Side-chain edits to a minibinder against an Aeropyrum CopG domain protein

The starting design is a 63-residue minibinder that lays one strand along a strand of its target and rests two helices on the neighbouring sheet. The target is a ribbon-helix-helix CopG domain-containing protein from Aeropyrum, or possibly one domain of it. All structures and effects on binding are computed estimates, presumably reasonable but never measured.

Target sequence: MAKRRFGVSIPEDLAQRLDEASRRLGVERSRLVEKAVEALLEDYRHLLTRHSCSGIIIVSCPPRGEAEIATAVEKFRDIVAARLHSHTTGRCIEAIIVEGDSMRIAMLHRQLESVGCGARYISMPLHP

Starting binder sequence: RRRHRVYIEIFSPSMDPAQALRYLRELHRAALSGPAVDEDHLRSAFREFYRAVLDNDVTITRQ

Structure prediction before any mutation:
Amino acid sequence: MAKRRFGVSIPEDLAQRLDEASRRLGVERSRLVEKAVEALLEDYRHLLTRHSCSGIIIVSCPPRGEAEIATAVEKFRDIVAARLHSHTTGRCIEAIIVEGDSMRIAMLHRQLESVGCGARYISMPLHP
Amino acid sequence: RRRHRVYIEIFSPSMDPAQALRYLRELHRAALSGPAVDEDHLRSAFREFYRAVLDNDVTITRQ
Repeated sequence: MAKRRFGVSIPEDLAQRLDEASRRLGVERSRLVEKAVEALLEDYRHLLTRHSCSGIIIVSCPPRGEAEIATAVEKFRDIVAARLHSHTTGRCIEAIIVEGDSMRIAMLHRQLESVGCGARYISMPLHP
Repeated sequence: RRRHRVYIEIFSPSMDPAQALRYLRELHRAALSGPAVDEDHLRSAFREFYRAVLDNDVTITRQ
């Protein structure tokens, strides 16, 4: 299969971690990047293919991020089944149970990232 | 003595409190045993959520 060349710019500390992984695993950096891109695109294929799905978005924000989460949840109320959050620390850590249109779920995930939160979607078929 | 350590807000009419807590248990199991979750603060948060459920320190409301 033909290979296509392109360049990227990434933070220095990330590049150093990539170099160390390449050395430890005995795998060329280009192959590690290829595998990472494949994994990323497979994740996006799930999120970009319109379908009904369910899962949990794990959110971690600075303390003032709670207002941003509440705004996002209200905007995407149609796909939010439940919101679980804690008042125990200065961190804003929440689990948002989502069910519905996969595109709307992906939009919620991106909005949470855009306001500075760490957000991770875990696809989890909710068993009856 | 905190009475409201974990807040659960239910939006879906088809979701009941027991189902929401069951999904938290499944997430806790998956997150702690999976190779992809290695962030200590996420593990701690899930453990904290689960402990609050065991201690009955949960406030549940419907939205």

Binder Tyr7 and Glu9 form backbone hydrogen bonds with target His85 and Arg83, and binder Phe11 and Ser12 continue the pairing at target Ala81. The helices cover a largely hydrophobic surface that includes target Ile56, Ile58, Leu84, Ile97 and Met124. Each round edits the best design so far, called the incumbent. Residues belong to the binder unless marked as the target's.

Round 1 changes Leu24 to Lys and Ala30 to Gln. In the first helix, Leu24 rests on target Leu84 and Ala30 grazes target Met124. After these edits, the binder is predicted to bind more loosely, so the starting design stays. Lys24 still meets target Leu84, and Gln30 lies against target Met124. Placing a charge on a hydrophobic surface may cost more than the added contact returns.

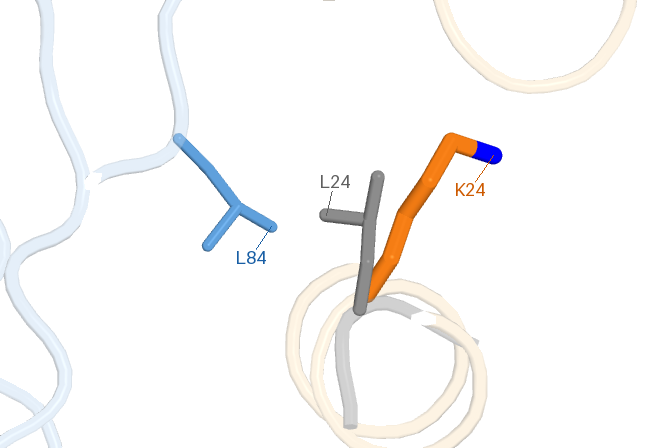
Leu24 to Lys beside target Leu84, with the old side chain gray, the new one orange and the target residue blue. Here and below, any dashes link polar atoms that lie close in one sampled model; only those that persist from model to model count as bonds in the text.

Round 2 tries Arg2 to Leu and Phe49 to Tyr. Arg2 bonds to the backbone of target His87 and touches target Thr88, while Phe49, in the second helix, covers target Leu84, His85 and Ser86. Predicted binding holds about steady, and neither edit is kept. Leu2 makes no lasting contact, whereas Tyr49 touches target Ser86 and hydrogen-bonds to the backbone of target Ile93. Gains and losses may cancel.

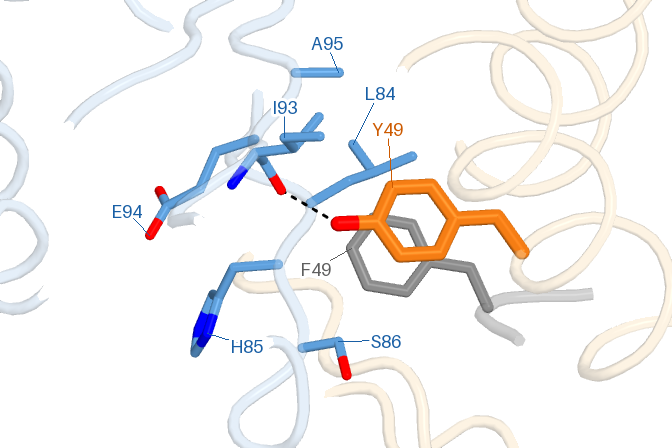
Phe49 to Tyr among target Leu84, His85, Ser86 and Ile93.

Round 3 changes Tyr23 to Leu, Glu26 to Val and Leu27 to Gly along the first helix. Tyr23 contacts target Ile97 and Leu126, Glu26 target Met124, and Leu27 target Ile56 and Ile58. The edits are expected to strengthen the complex and are carried forward. Leu23 and Val26 keep the same partners, while Gly27 gives up most contact. Gln19 and Ala31 gain hydrogen bonds to target Leu126 and Arg120, and Ala30 reaches target Ile122, suggesting that a slimmer helix face settles more closely.

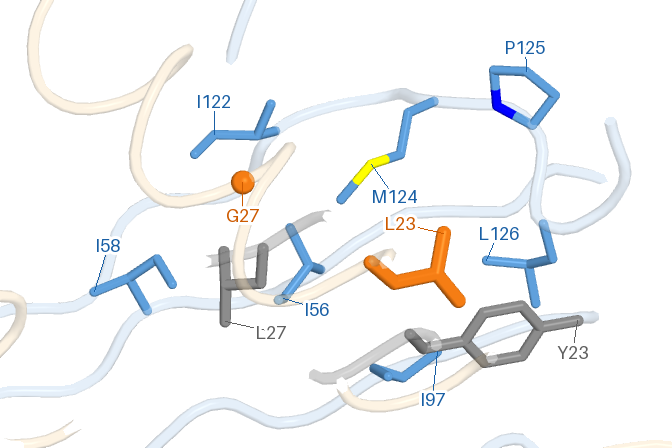
Tyr23 to Leu and Leu27 to Gly near target Ile56, Ile58, Ile97 and Leu126.

Round 4 changes Phe11 to Tyr and Ala36 to Asn, both in loops. Phe11 sits among target Val73, Arg77, Val80, Ala81 and Ala82, while Ala36 has no regular partner. What follows is a predicted enhancement of binding, and both edits are kept. Tyr11 preserves the ring's contacts, Asn36 stays free, and Leu23 gains target Met124. These small differences do not clearly explain the gain.

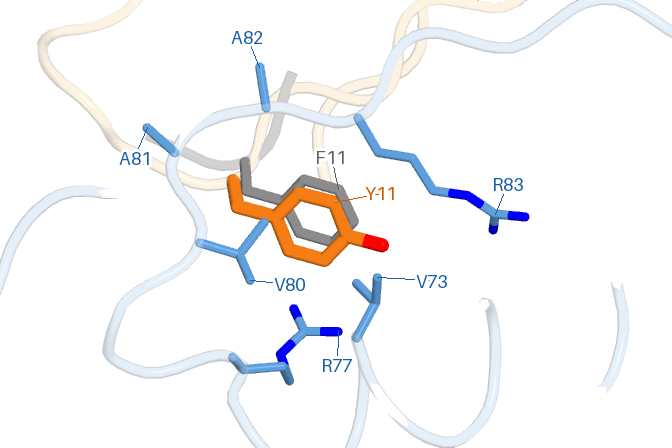
Phe11 to Tyr among target Val73, Arg77, Val80 and Ala81.

Round 5 changes His4 to Arg and Met15 to Ala, loop residues that touch target Thr88 and Ala81, respectively. In modelled binding, the advantage goes to the incumbent. Both replacements retain their partners, so the contacts leave the decline unexplained.

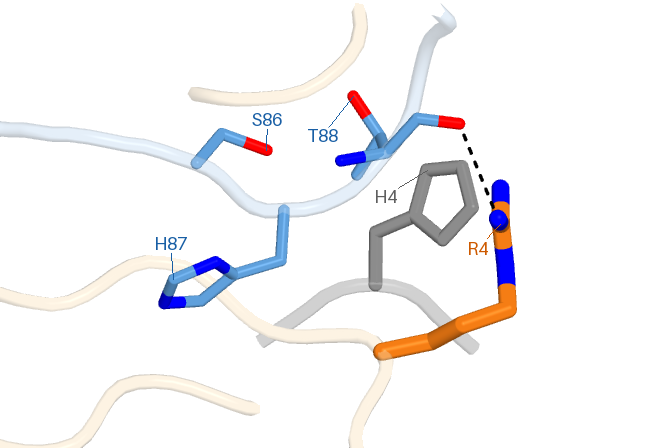
His4 to Arg beside target Ser86, His87 and Thr88.

Round 6 combines Ile8 to Trp, Tyr11 to Trp and Leu24 to Lys. Ile8 and Leu24 both lean on target Leu84, and Tyr11 occupies the patch around target Val73 and Val80. The combination yields a much looser predicted binder and is discarded. The variant cannot be placed reliably on the target, so its contacts are unknown. Two bulky rings and a new charge may be more than this region accommodates.

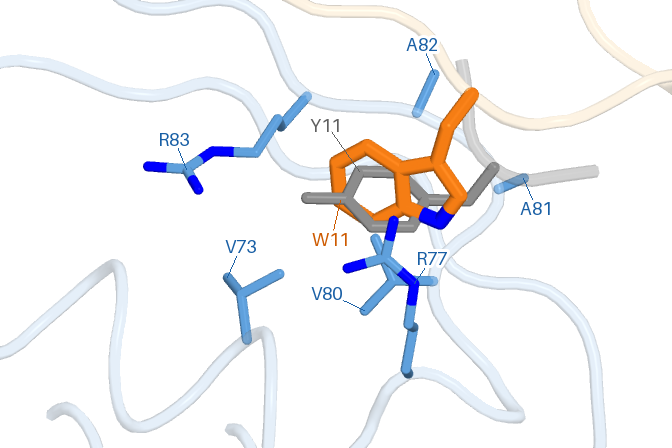
Tyr11 to Trp with target Val73, Arg77, Val80 and Ala81.

Round 7 changes Glu9 to Asp, Ser14 to Ala and Leu21 to Glu. Glu9 lies along target Arg83, forms a salt bridge with it and hydrogen-bonds to target His85; Ser14 and Leu21 only brush target His127 and Leu84. After these edits, the binder is expected to bind far more loosely, and the incumbent stays. Asp9 keeps the hydrogen bonds but loses the packing and salt bridge, plausibly because it is one carbon shorter. Ala14 and Glu21 make no stable contact, though either could contribute.

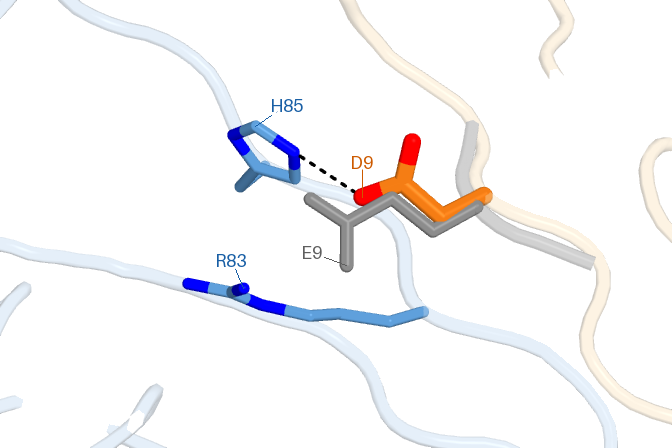
Glu9 to Asp opposite target Arg83 and His85.

Round 8 tries Gly34 to Gln, Glu48 to Gln and Phe49 to Thr. Gly34 and Glu48 skim target Arg120 and Ser86, while Phe49 covers target Leu84 and His85. Predicted binding drops, and the edits are set aside. Gln34 rests on target Arg120 and Gln48 grazes target Thr88, but Thr49 loses contact, and Arg5 and Ala31 lose hydrogen bonds. Threonine is probably too small to replace the ring.

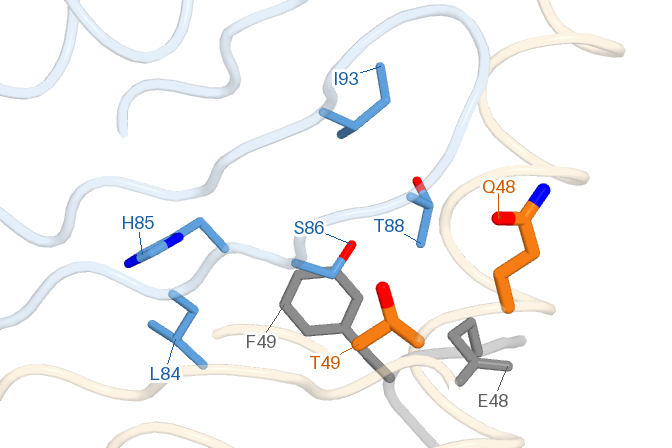
Phe49 to Thr and Glu48 to Gln near target Leu84, His85, Ser86 and Thr88.

Round 9 changes Ile10 to Leu and Gln63 to Arg. Ile10, in the strand, lightly touches target Ala81 and Ala82, and the terminal Gln63 makes a backbone hydrogen bond to target Arg77. The pair is expected to strengthen the complex and joins the incumbent. Leu10 remains marginal and Arg63 only brushes target Arg77, so the contacts offer no explanation.

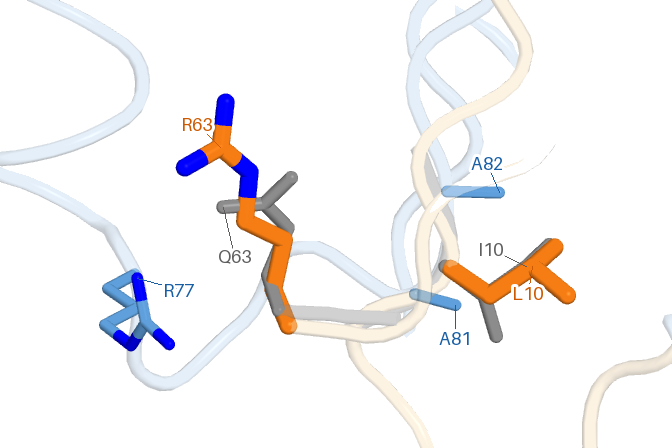
Ile10 to Leu and Gln63 to Arg near target Arg77, Ala81 and Ala82.

Round 10 changes Tyr11 to Glu and Leu42 to Phe. Tyr11 fills its usual patch and now also hydrogen-bonds to target Glu74; Leu42, in the second helix, grazes target Ile58 and Ile93. A large predicted impairment follows, and neither edit is kept. Glu11 forms a salt bridge with target Arg77 but loses target Val73 and Glu74, while Phe42 spreads over target Ile58, Val59, Ser60 and Gly118. A charge pair seems a poor substitute for aromatic packing, although the bulk of Phe42 may also matter.

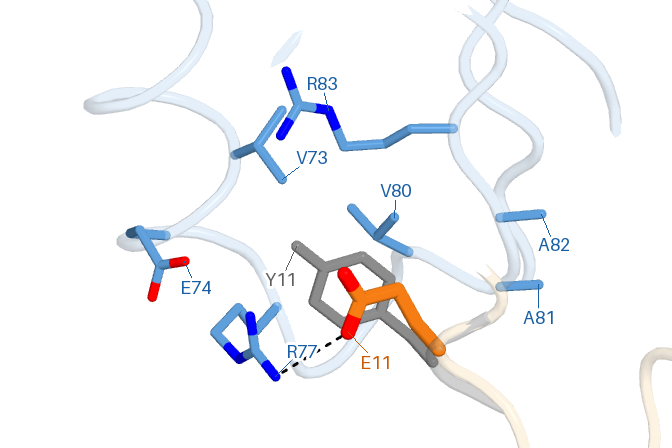
Tyr11 to Glu among target Val73, Glu74, Arg77 and Val80.

Round 11 changes Glu9 to Arg and Tyr11 to Phe. Glu9 engages target Arg83 and His85, and Tyr11 bonds to target Glu74 from its patch. The computed comparison favors the incumbent. Arg9 pairs with target Glu74, but it comes close to the like charge of target Arg77 and no longer lies along target Arg83. Phe11 keeps the ring contacts without the hydroxyl bond. Repulsion and lost packing at position 9 are plausible causes.

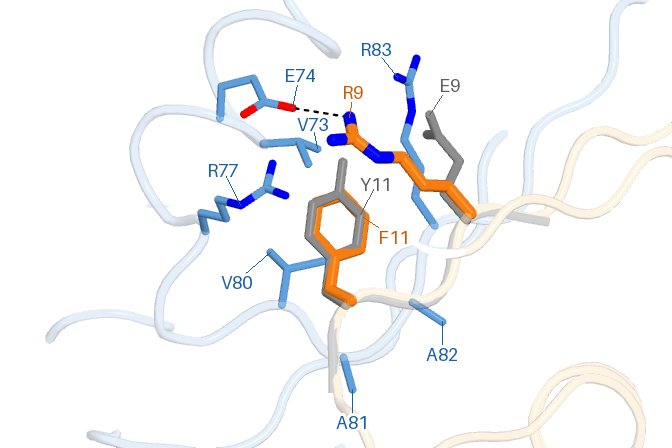
Glu9 to Arg and Tyr11 to Phe near target Glu74, Arg77 and Arg83.

Round 12 combines Tyr11 to Phe, Gln19 to Asn and Gly34 to Glu. Tyr11 bonds to target Glu74 and Gln19 to the backbone of target Leu126, while Gly34 skims target Arg120. The edits yield a binder predicted to be roughly equivalent, and the incumbent stays. Phe11 holds the patch, Asn19 keeps the bond, and Glu34 and Arg63 gain salt bridges to target Arg120 and Glu74. Unless those gains mask a loss, the ring at position 11 matters more than its hydroxyl.

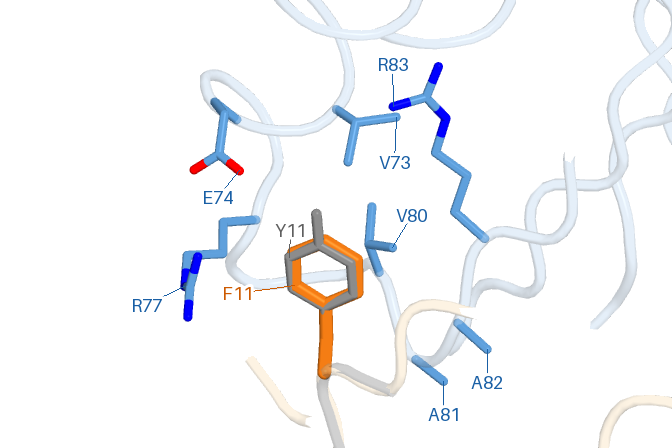
Tyr11 to Phe among target Val73, Glu74, Arg77 and Val80.

Round 13 changes Tyr7 to Gly, Leu23 to Glu and Ala31 to Gly. Tyr7 lies against target His85 and His87, Leu23 covers target Ile97, Met124 and Leu126, and Ala31 bonds through its backbone to target Arg120. After these edits, the binder is predicted to bind more loosely, so none is retained. Gly7 keeps only backbone pairing, Glu23 loses target Leu126, and Gly31 loses its bond. Lost packing, added flexibility and a charge on a nonpolar surface could each contribute.

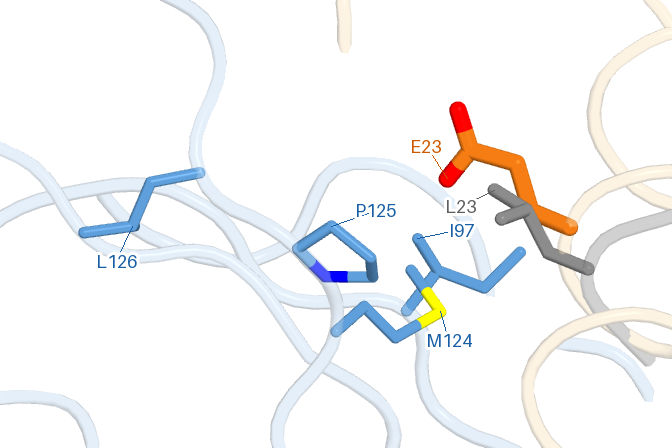
Leu23 to Glu beside target Ile97, Met124 and Leu126.

Round 14 tries His41 to Phe and Leu42 to Met in the second helix. His41 rests on target Arg91, and Leu42 brushes target Ile58 and Ile93. Modelled binding drops, leaving the incumbent in place. Both new side chains reach target Ile58, and Phe41 also meets target Ser60. However, Tyr7, Glu9 and Ala30 lose contacts, suggesting that the local fit shifts the binder elsewhere.

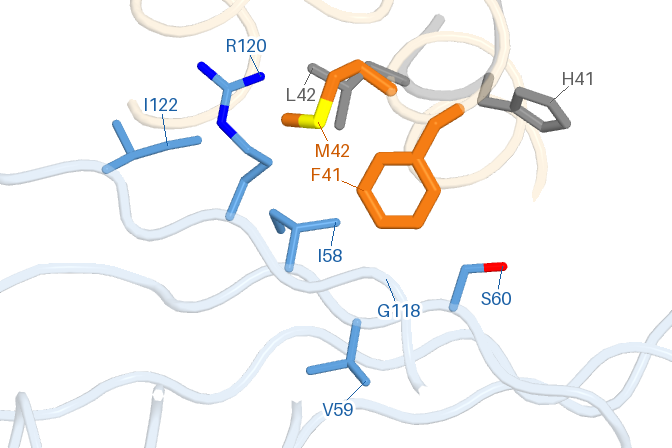
His41 to Phe and Leu42 to Met near target Ile58 and Ser60, with the old binder laid onto the new pose.

Round 15 changes His4 to Arg, Tyr7 to Arg and Ala31 to Tyr. His4 touches target Thr88, Tyr7 target His85 and His87, and Ala31 target Arg120. The edits are expected to weaken the complex and are dropped. Arg7 keeps target His85 and gains a salt bridge to target Glu66, but leaves target His87. Arg4 disengages and Tyr31 loses the backbone bond. These scattered losses may outweigh the new charge pair.

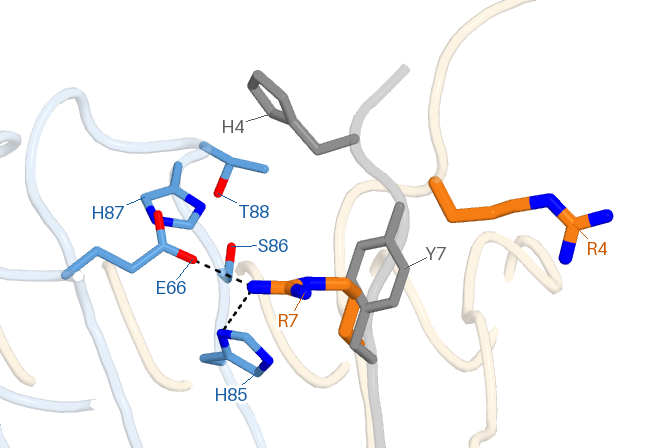
Tyr7 to Arg and His4 to Arg near target Glu66, His85, His87 and Thr88.

Round 16 changes Glu9 to Trp, Ala20 to Ile and Leu23 to Trp. Glu9 engages target Arg83 and His85, Ala20 touches target Leu84, and Leu23 covers target Ile97, Met124 and Leu126. What follows is enhanced predicted binding, and all three are carried forward. Trp9 gives up the salt bridge but lies across both partners, suggesting that packing matters more than charge here. Ile20 makes only light contact, while Trp23 spans target Ser54, Gly55, Ile56, Ile97, Glu99, Met124 and Pro128. Broader coverage probably helps, though no edit is isolated.

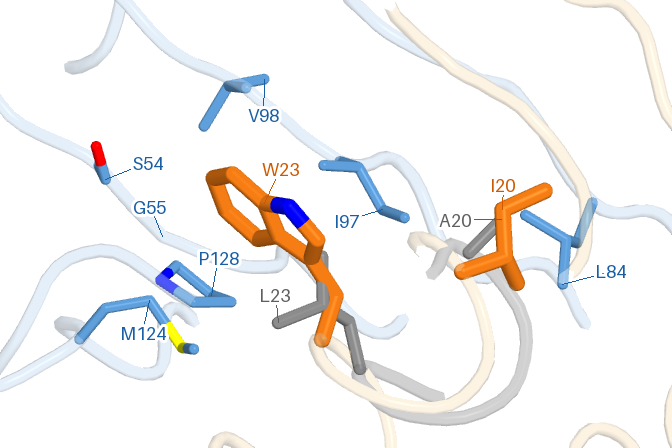
Leu23 to Trp and Ala20 to Ile among target Ser54, Leu84, Ile97, Met124 and Pro128.

Round 17 changes Trp23 to Leu and Ala31 to Phe. Trp23 holds that broad patch, and Ala31 now rests on target Ile122. Predicted binding is about tied, so the incumbent remains. Leu23 returns to its smaller footprint, while Phe31 lies against target Arg120 and Ile122 and makes a backbone bond to the arginine. Either Phe31 compensates, or Trp23 contributes less than its footprint suggests.

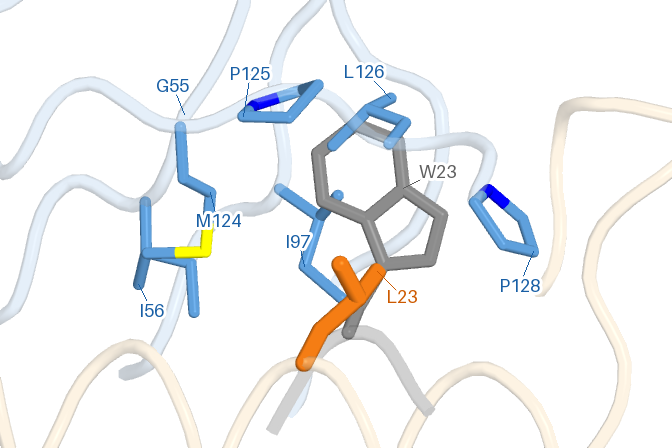
Trp23 to Leu among target Ile56, Ile97, Met124 and Leu126.

Round 18 changes Tyr11 to Asn and Glu48 to Asp. Tyr11 contacts target Val73, Glu74, Arg77, Val80 and Ala81, and Glu48 hydrogen-bonds to target Ser86. The pair yields a far looser predicted binder and is discarded. Asn11 bonds to the backbones of target Arg77 and Ala81 but loses the ring's packing, and the shorter Asp48 loses its bond. As in round 10, the missing ring is the likeliest cause.

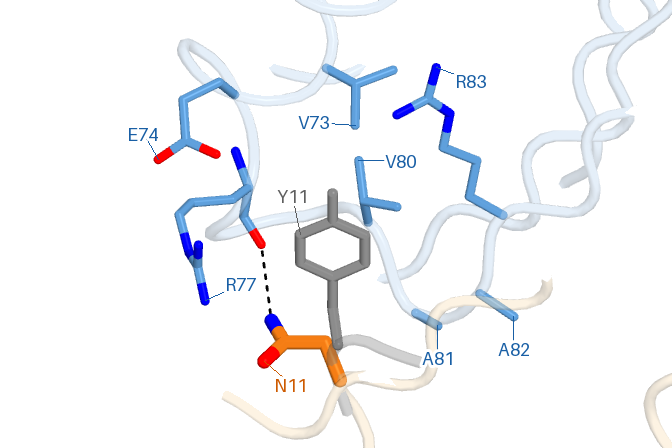
Tyr11 to Asn among target Val73, Glu74, Arg77 and Ala81.

The best design is the one from round 16, which also carries the edits of rounds 3, 4 and 9. It is predicted to bind far better than the start, with a confidently modelled interface.

Final binder sequence: RRRHRVYIWLYSPSMDPAQILRWLRVGHRAALSGPNVDEDHLRSAFREFYRAVLDNDVTITRR

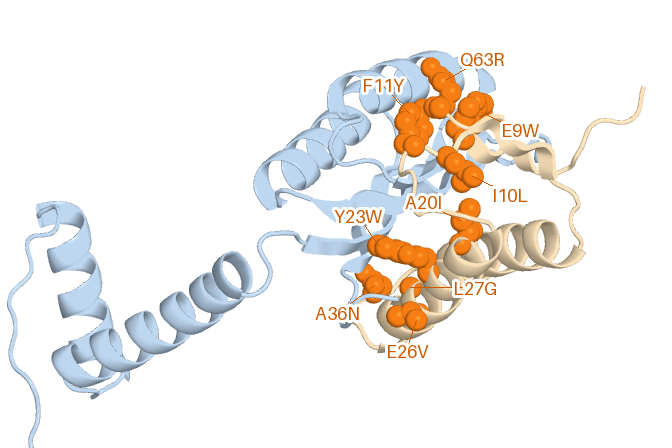
The final complex, with the target pale blue, the binder pale orange and side chains that differ from the start as orange spheres.

The predictions favor a binder that pairs its backbone with target Ala81, Arg83 and His85 and covers the adjoining surface with nonpolar side chains. Because edits came in groups, preferences at single positions remain inferences. Along the strand, they favor Tyr7 against target His87, Ile8 on target Leu84, and a residue at position 9 that lies along target Arg83, as Glu and Trp do and Asp and Arg do not. Position 11 suits Tyr or Phe, while every variant with Glu, Asn or Trp there fares far worse.

On the helices, the predictions favor Leu or Trp at position 23 over target Ile97 and Met124, compact residues at 26 and 27, and an aromatic ring at 49 near target Leu84 and Ser86. Leu42 and the unedited Phe46 cover target Ile58. They disfavor charges at positions 23 and 24, trading the rings at 7 and 11 for salt bridges, and adding local packing at the expense of contacts elsewhere.